# Mutating a minibinder against ZapA

The target is the cell division protein ZapA from Thermotogota: MKRPVVLKLGEREYKFITNEPQSIVDRVFNEIIQEFGILEKEVEKVGMDNVLVAMLVNMTTDFIKAQNELQRLKEKYNEVLKDHYKGRGRIAKD

The starting design is a 72-residue minibinder: MSILELFEEAAEEIKGASKEEAKEIYEEFKALFENMLEEALEGDDDEESEEELQQALQGMGRLKRAYKKKLN

A model of the two together, with the target as the first chain:
Amino acid sequence: MKRPVVLKLGEREYKFITNEPQSIVDRVFNEIIQEFGILEKEVEKVGMDNVLVAMLVNMTTDFIKAQNELQRLKEKYNEVLKDHYKGRGRIAKD
Amino acid sequence: MSILELFEEAAEEIKGASKEEAKEIYEEFKALFENMLEEALEGDDDEESEEELQQALQGMGRLKRAYKKKLN
């Protein structure tokens, strides 16, 4: 069921409606809070907007790199499977 | 080399460094960050100042995260 949840960054609170399991929400908010804590002291000088954009780019960059690594591992696994079938002298016709 | 690329290289260097070397790298780039931030804020709200500000913030975020991982 959809329910309200709150993310607190410094003195600001951000309210959302979500149907995600609480375990997922907890992990998401914890990651956001940890990244915000890295740049939190700069908010007074540069504004919340600049801090949020910088952390968004950094977190999205990390997510994309993790996805690329997962894809590389999937491709290596499929190559191992292909070599296994080649070694048996069988070629699947598609 | 961009400001962000300089900080990213420092973050990678920290990963392979001893804790003592990592602290030296971190402190050097923290001082650089503070100078770059001050210079970007002294500029007018133009495209170059905003780009430099974002590169410094993003770079420092990456550097500090790498350093905190080294301490754990």

The site is helical. Target residues I38, L39, V46, V53, A54 and V57 offer nonpolar surface, N50 and N58 offer amides for hydrogen bonding, and E35, E42, K45 and D62 supply charges.

The binder meets this surface with its second and third helices. On helix 2, F33, L37 and L41 lie against target E42, K45 and V46. Helix 3 runs from L53, beside target V46, to R65, which forms salt bridges with target E35 and D62.

All structures and binding outcomes here are computed; none is measured. Each variant is made from, and compared with, the best design so far, called the template.

## Q58->P

Binder Q58, in helix 3, rests on target A54 and V57, and its backbone hydrogen-bonds to target N58. In terms of predicted binding, Q58->P is a large step backward from the template.

The variant has no reliable bound arrangement. Proline lacks the backbone NH that a helix needs, so it probably distorts helix 3 in the middle of the interface.

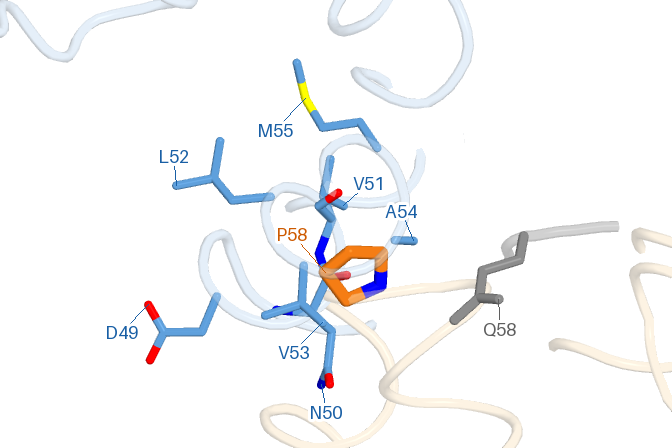
Q58->P laid onto the template's pose near target N50, V53 and A54, with the old side chain gray, the new one orange and target residues blue. Throughout, dashed lines are the polar contacts of just the one model drawn; the text goes by what most predictions agree on, which may be fewer bonds.

## F33->Y and E51->I

Binder F33 leans on target E42, while E51 in helix 3 has no lasting contact. Predicted engagement of the target intensifies, and this variant becomes the template.

Y33 keeps the packing and adds a hydrogen bond to target E42, whose carboxylate suits a hydroxyl donor. I51 finds no steady partner. Tyrosine is the likelier contributor, but the two mutations are not tested apart.

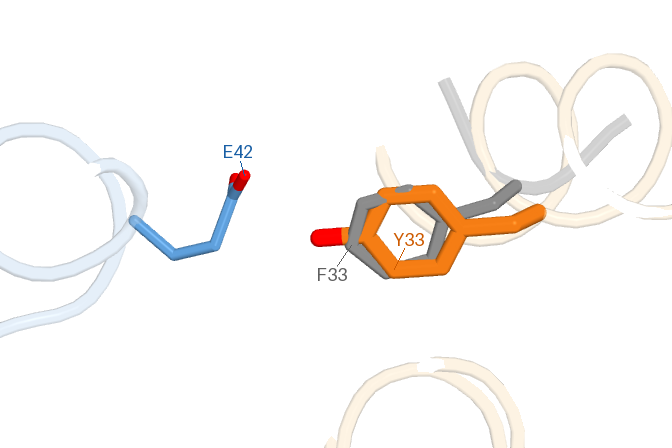
F33->Y beside target E42.

## L53->M and Q58->I

Binder L53 sits against target V46 and N50, and Q58 against target A54, V57 and N58. The double mutant should bind less avidly than the template.

M53 keeps both partners. I58 retains the backbone hydrogen bond but stops packing against target N58, and binder R62 loses its bonds to the target's N58 backbone and D62. The branched isoleucine may unsettle R62 one turn away, though methionine could share the blame.

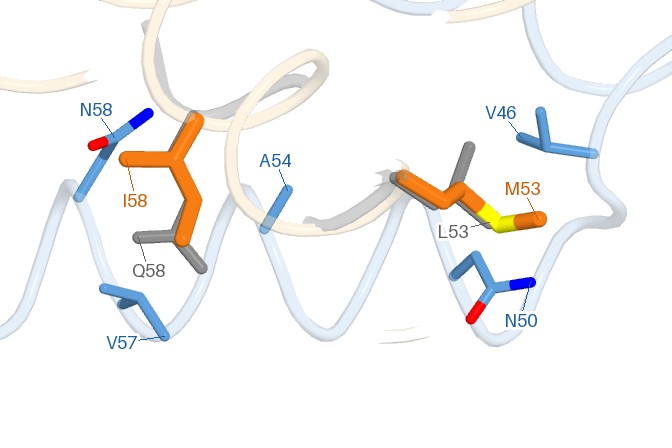
L53->M and Q58->I with target V46, N50, A54, V57 and N58.

## Q54->I and R62->Q

In helix 3, Q54 hydrogen-bonds to both the side chain and backbone of target N50. Binder R62 does the same with target N58 and pairs with target D62, despite the like charge of target K65 nearby. These mutations are predicted to leave a much weaker binder.

No dependable pose emerges. Removing two polar anchors at once plausibly leaves too little to position the helix.

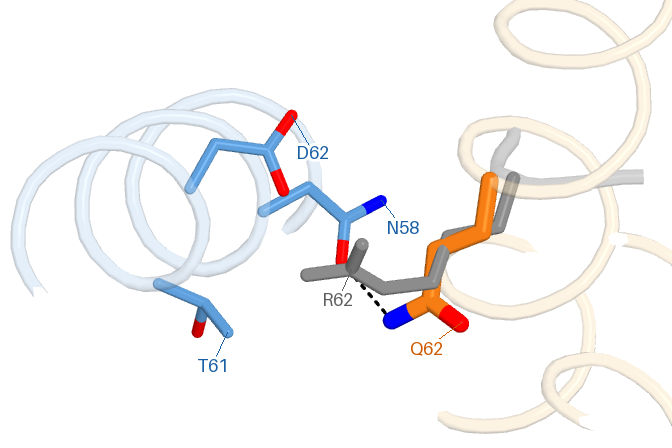
R62->Q with target N58, T61 and D62.

## Q54->L

Here binder Q54, which bonds to target N50 and touches target A54, changes alone. The modelled outcome is a less stable complex.

L54 lies against target N50, but its side chain cannot hydrogen-bond, and binder R62 also loses its bond to the target N58 side chain. Nonpolar contact alone seems a poor substitute for a polar partner at target N50.

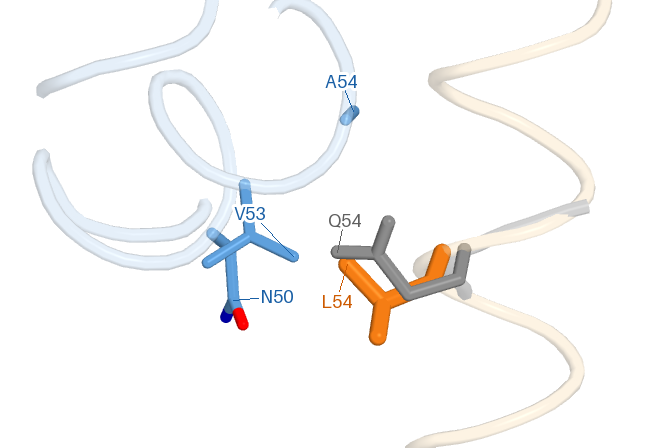
Q54->L with target N50, V53 and A54.

## E8->L and L53->K

Binder E8, in helix 1, has no steady partner on the target; L53 covers target V46 and N50. With these mutations, predicted binding goes down.

L8 stays out of the interface, and K53 only grazes target N50. The hydrogen bond from binder R62 to the target N58 side chain disappears, as does the salt bridge from binder R65 to target D62. A charge probably fits poorly beside valine, though an effect of L8 is not excluded.

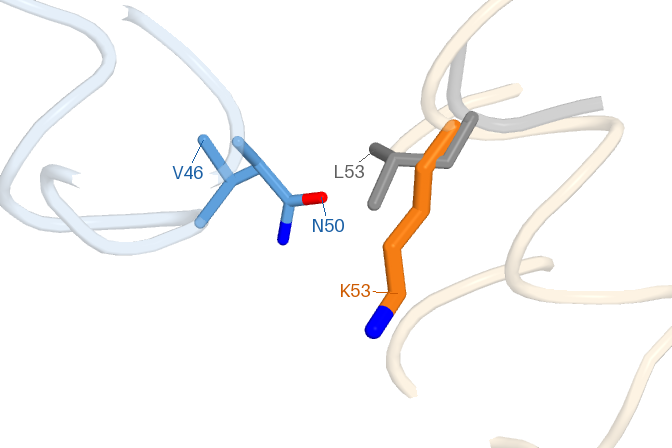
L53->K with target V46 and N50.

## A40->I and G61->A

Binder A40, in helix 2, makes no persistent contact, and G61, in helix 3, only brushes target I38, L39 and N58. In terms of predicted binding, the pair is an improvement, and both mutations enter the template.

A61 settles against target L39, while I40 has no steady contact. Binder L41 gains packing with target V46 and Q54 gains a bond to the target A54 backbone, although R62 loses its bond to the target N58 side chain. Alanine may fill a small gap and steady the helix, but its share cannot be separated from isoleucine's.

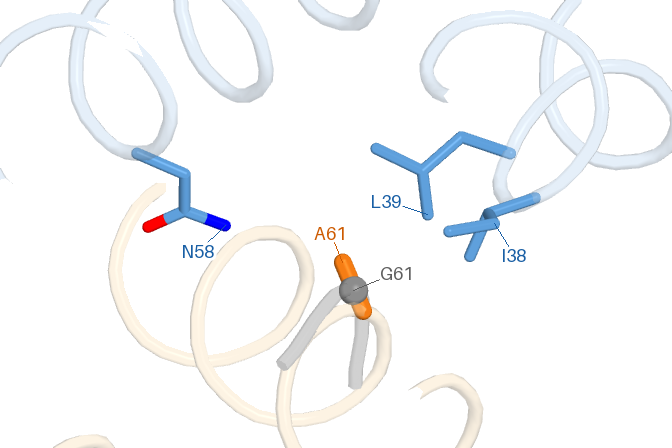
G61->A with target I38, L39 and N58.

## L37->Y

In this template, binder L37 lightly touches target E42, K45 and V46. Predicted engagement by the L37->Y variant wanes sharply.

Y37 presses against target K45 and V46, but binder L41 loses target V46 and binder L53 loses target N50. The larger ring appears to make its contacts at its neighbours' expense.

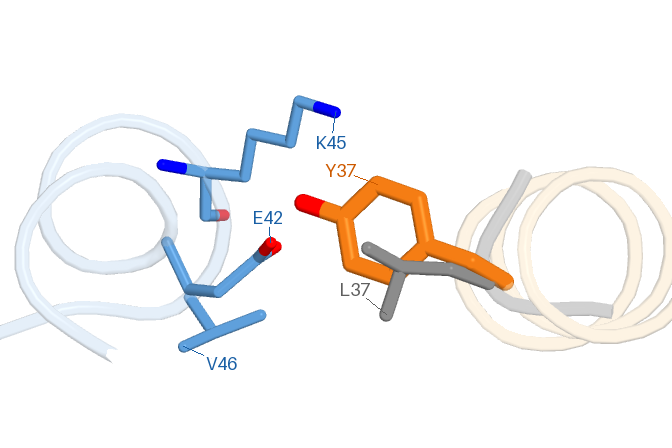
L37->Y with target E42, K45 and V46.

## L37->Q and Q58->H

Binder L37 skims the patch around target V46, while Q58 lies across target A54, V57 and N58. This mutant should bind far less avidly than the template.

It cannot be placed on the target with confidence, so there are no new contacts to interpret. Either added polarity at 37 or a less adaptable ring at 58 could be responsible.

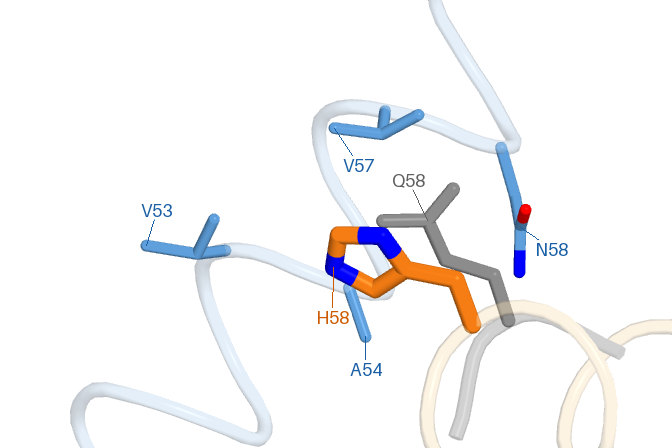
Q58->H with target V53, A54, V57 and N58.

## L6->I and D45->E

Neither binder L6, in helix 1, nor D45, in a loop, holds a contact with the target. The mutations are expected to leave about as good a binder, and the template is kept.

The new residues also lack steady contacts. Conservative changes outside the interface plausibly have little to alter.

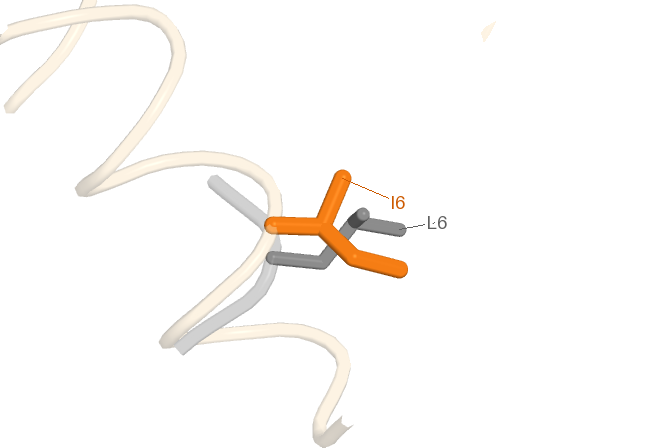
L6->I, with no target residue close enough to draw.

## Y33->H

Binder Y33 both lies against target E42 and hydrogen-bonds to it. In the prediction, Y33->H destabilizes the complex.

H33 keeps a hydrogen bond but loses the packing. This suggests that the larger ring's contact with the glutamate matters alongside the bond.

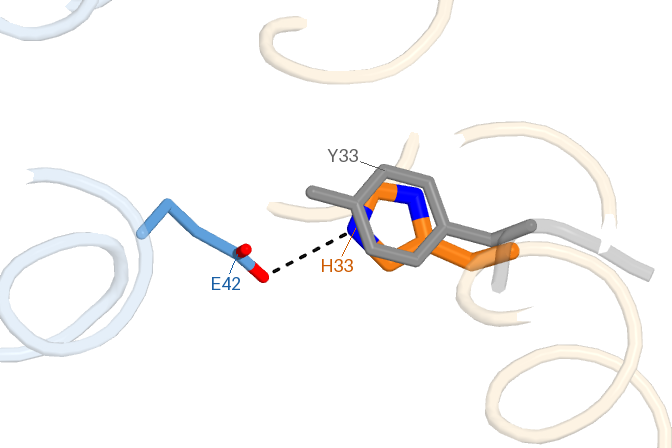
Y33->H beside target E42.

## Q54->L and A61->G

Binder Q54 now bonds to target N50 and the A54 backbone, and binder A61 rests on target L39. With both replaced, predicted binding goes down steeply.

L54 only packs against target N50, and G61 returns to glancing contacts. A new hydrogen bond from binder Q58 to target N58 does not compensate. Q54->L was already unfavorable in an earlier template, and losing the alanine methyl probably adds to the cost.

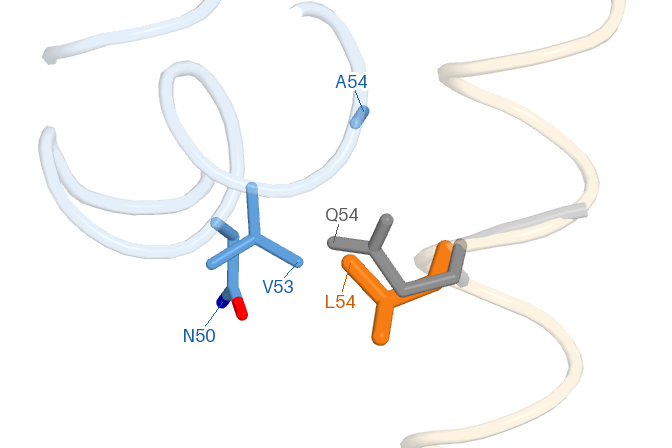
Q54->L with target N50, V53 and A54.

## L41->W

Binder L41, in helix 2, contacts target V46. In terms of computed binding, L41->W is a step backward.

W41 lies against target K45 instead. The indole may be too bulky for leucine's place, so a well-matched nonpolar contact is given up.

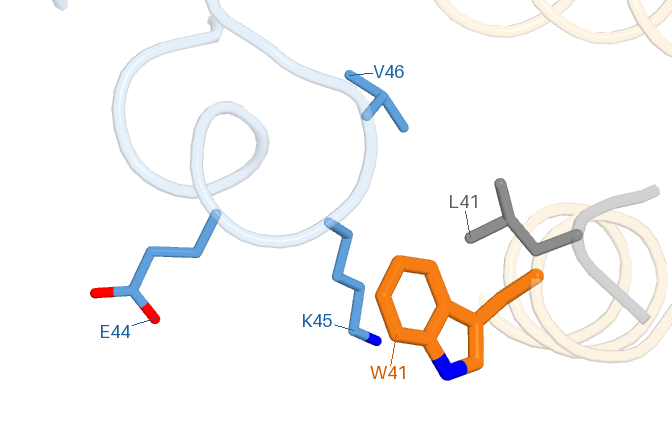
L41->W with target E44, K45 and V46.

## E50->Q and Q54->L

Binder E50 has no steady contact and sits one turn from Q54, the hydrogen-bonding partner of target N50 and A54. Predicted engagement persists essentially unchanged, and the template stays.

Binder Q50 now hydrogen-bonds to target N50, while L54 lies against target N50 and V53. Binder Q58 also gains a bond to target N58. Since the earlier Q54->L variants fare worse, Q50 seems to take over the polar job. Target N50 may need a partner without that partner having to sit at position 54.

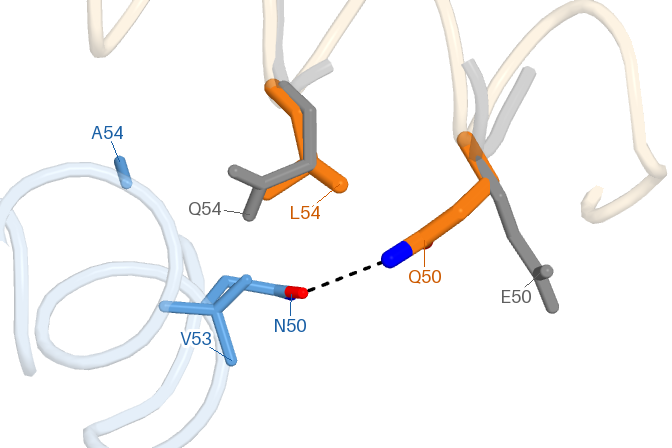
E50->Q and Q54->L with target N50, V53 and A54.

## Q54->N and A61->L

These mutations shorten binder Q54, which reaches target N50, V53 and A54, and enlarge A61, which meets target L39. The mutant should bind much less avidly.

Binder L61 contacts target I38, L39, M55 and N58, but N54 merely grazes target V53. Binder L57 loses target E42 and V46, and Q58 loses its backbone bond. On helix 2, L37 gains target E42, and E34 pairs with target K41, which also comes close to the like-charged binder K30. Such scattered changes suggest that leucine wedges the binder into a shifted position, while asparagine may be too short to anchor it.

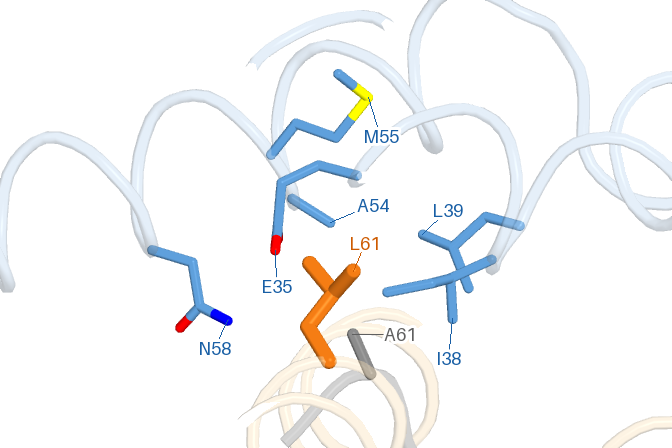
A61->L with target E35, I38, L39, A54, M55 and N58.

## L53->E

Binder L53 nestles against target V46 and N50. L53->E is predicted to leave a far weaker binder.

E53 still touches target V46, but no longer N50. Neighbouring Q54 loses its bonds to the target's N50 side chain and A54 backbone. A carboxylate is costly to shield from water, and here it seems to disturb the adjacent anchor too.

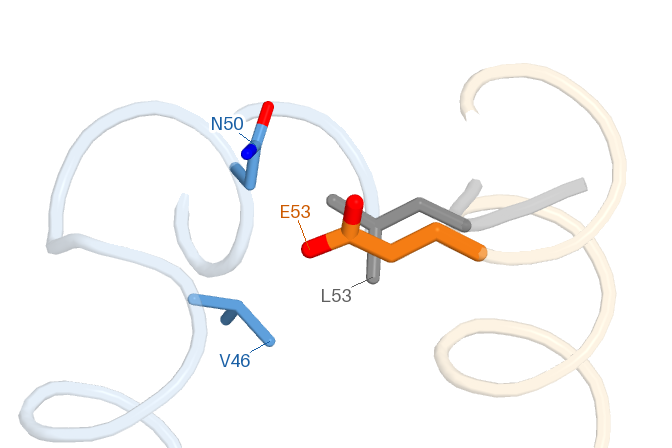
L53->E with target V46 and N50.

## R62->K

Binder R62 lies along target N58, bonds to its backbone and forms a salt bridge with target D62. The computed outcome of R62->K is a destabilized complex.

K62 keeps only the packing. Positive charge alone appears insufficient: arginine's longer reach and broad guanidinium group probably let it serve both partners at once.

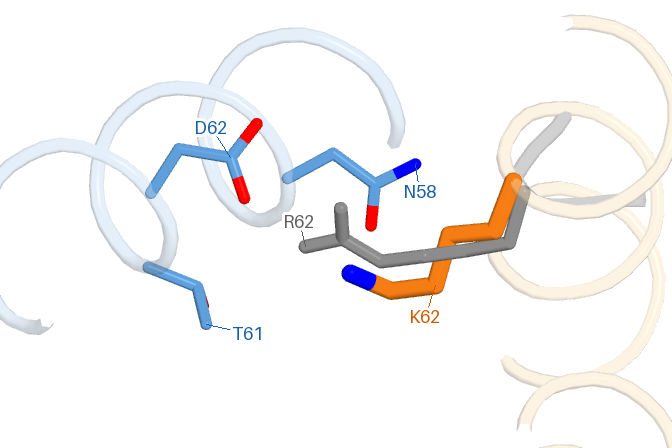
R62->K with target N58, T61 and D62.

## Y33->E and L53->N

Binder Y33 bonds to target E42, and L53 covers target V46 and N50. With these mutations, expected binding drops a long way.

No trustworthy pose is found. Binder E33 would likely repel target E42, and N53 would offer less nonpolar surface, but their separate costs are unknown.

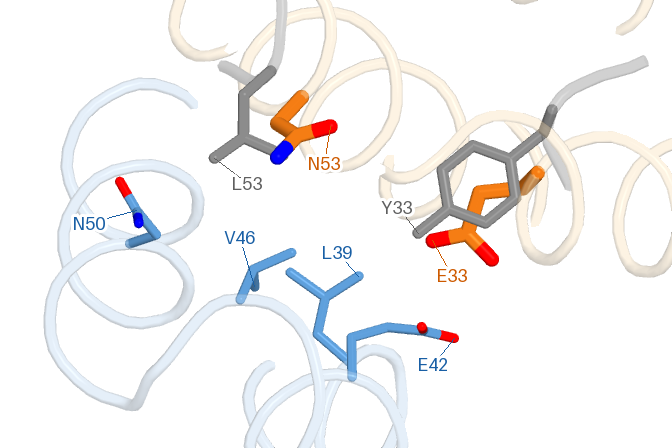
Y33->E and L53->N with target L39, E42, V46 and N50.

## M60->F

Binder M60, in helix 3, has no sustained target contact. In terms of predicted binding, M60->F is an improvement, and it is carried forward.

F60 only brushes target L39 and E42, so its contacts hardly explain the gain. The ring might support neighbouring interface residues or the binder's own fold.

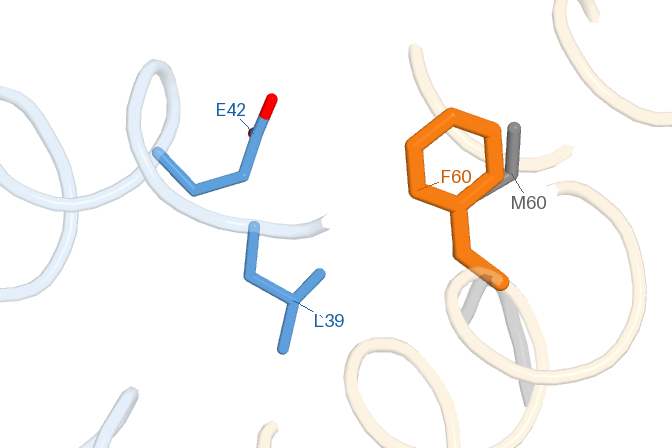
M60->F with target L39 and E42.

## The final design

The best design carries F33->Y, A40->I, E51->I, M60->F and G61->A. It is predicted to bind far better than the start, and its interface is modelled with confidence.

Its sequence is: MSILELFEEAAEEIKGASKEEAKEIYEEFKALYENMLEEILEGDDDEESEIELQQALQGFARLKRAYKKKLN

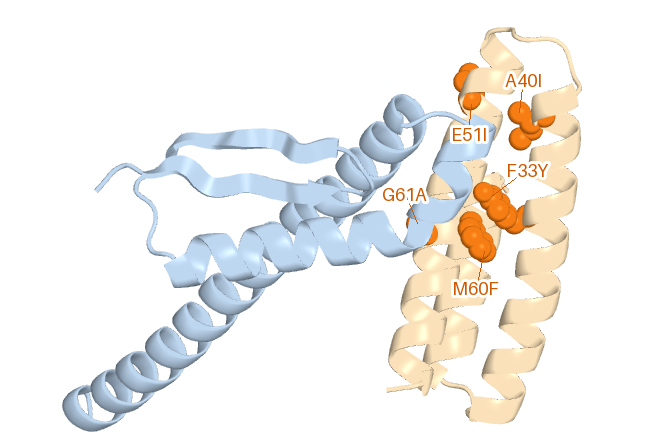
The final complex, with the target pale blue, the binder pale orange and side chains that differ from the start as orange spheres.

## What ZapA wants from a binder

The predictions favor a helix that combines nonpolar packing with polar anchors. Binder L53 and L57 cover target V46 and N50, with L57 also reaching target L39, E42 and A54. Target N50 is best given a hydrogen-bonding partner: binder Q54, or about equally Q50 alongside L54. Glutamine is favored at binder position 58, alanine at 61 against target L39, and arginine at 62 to link target N58 and D62. Binder K64 and R65 contact target I38, and R65 pairs with target E35, though these two positions, like 57, are never varied.

On helix 2, the predictions favor an aromatic hydrogen-bond donor at 33, facing target E42, and leucines at 37 and 41 around target V46. Phenylalanine at 60 in helix 3 helps from the edge of the interface.

They disfavor proline within helix 3, charge at 53, large aromatics at 37 and 41, and lysine in place of R62. Glycine and leucine at 61 also fare poorly, although only alongside other mutations. A larger side chain that gains contacts can cost its neighbours theirs, so each mutation is best judged across the whole interface.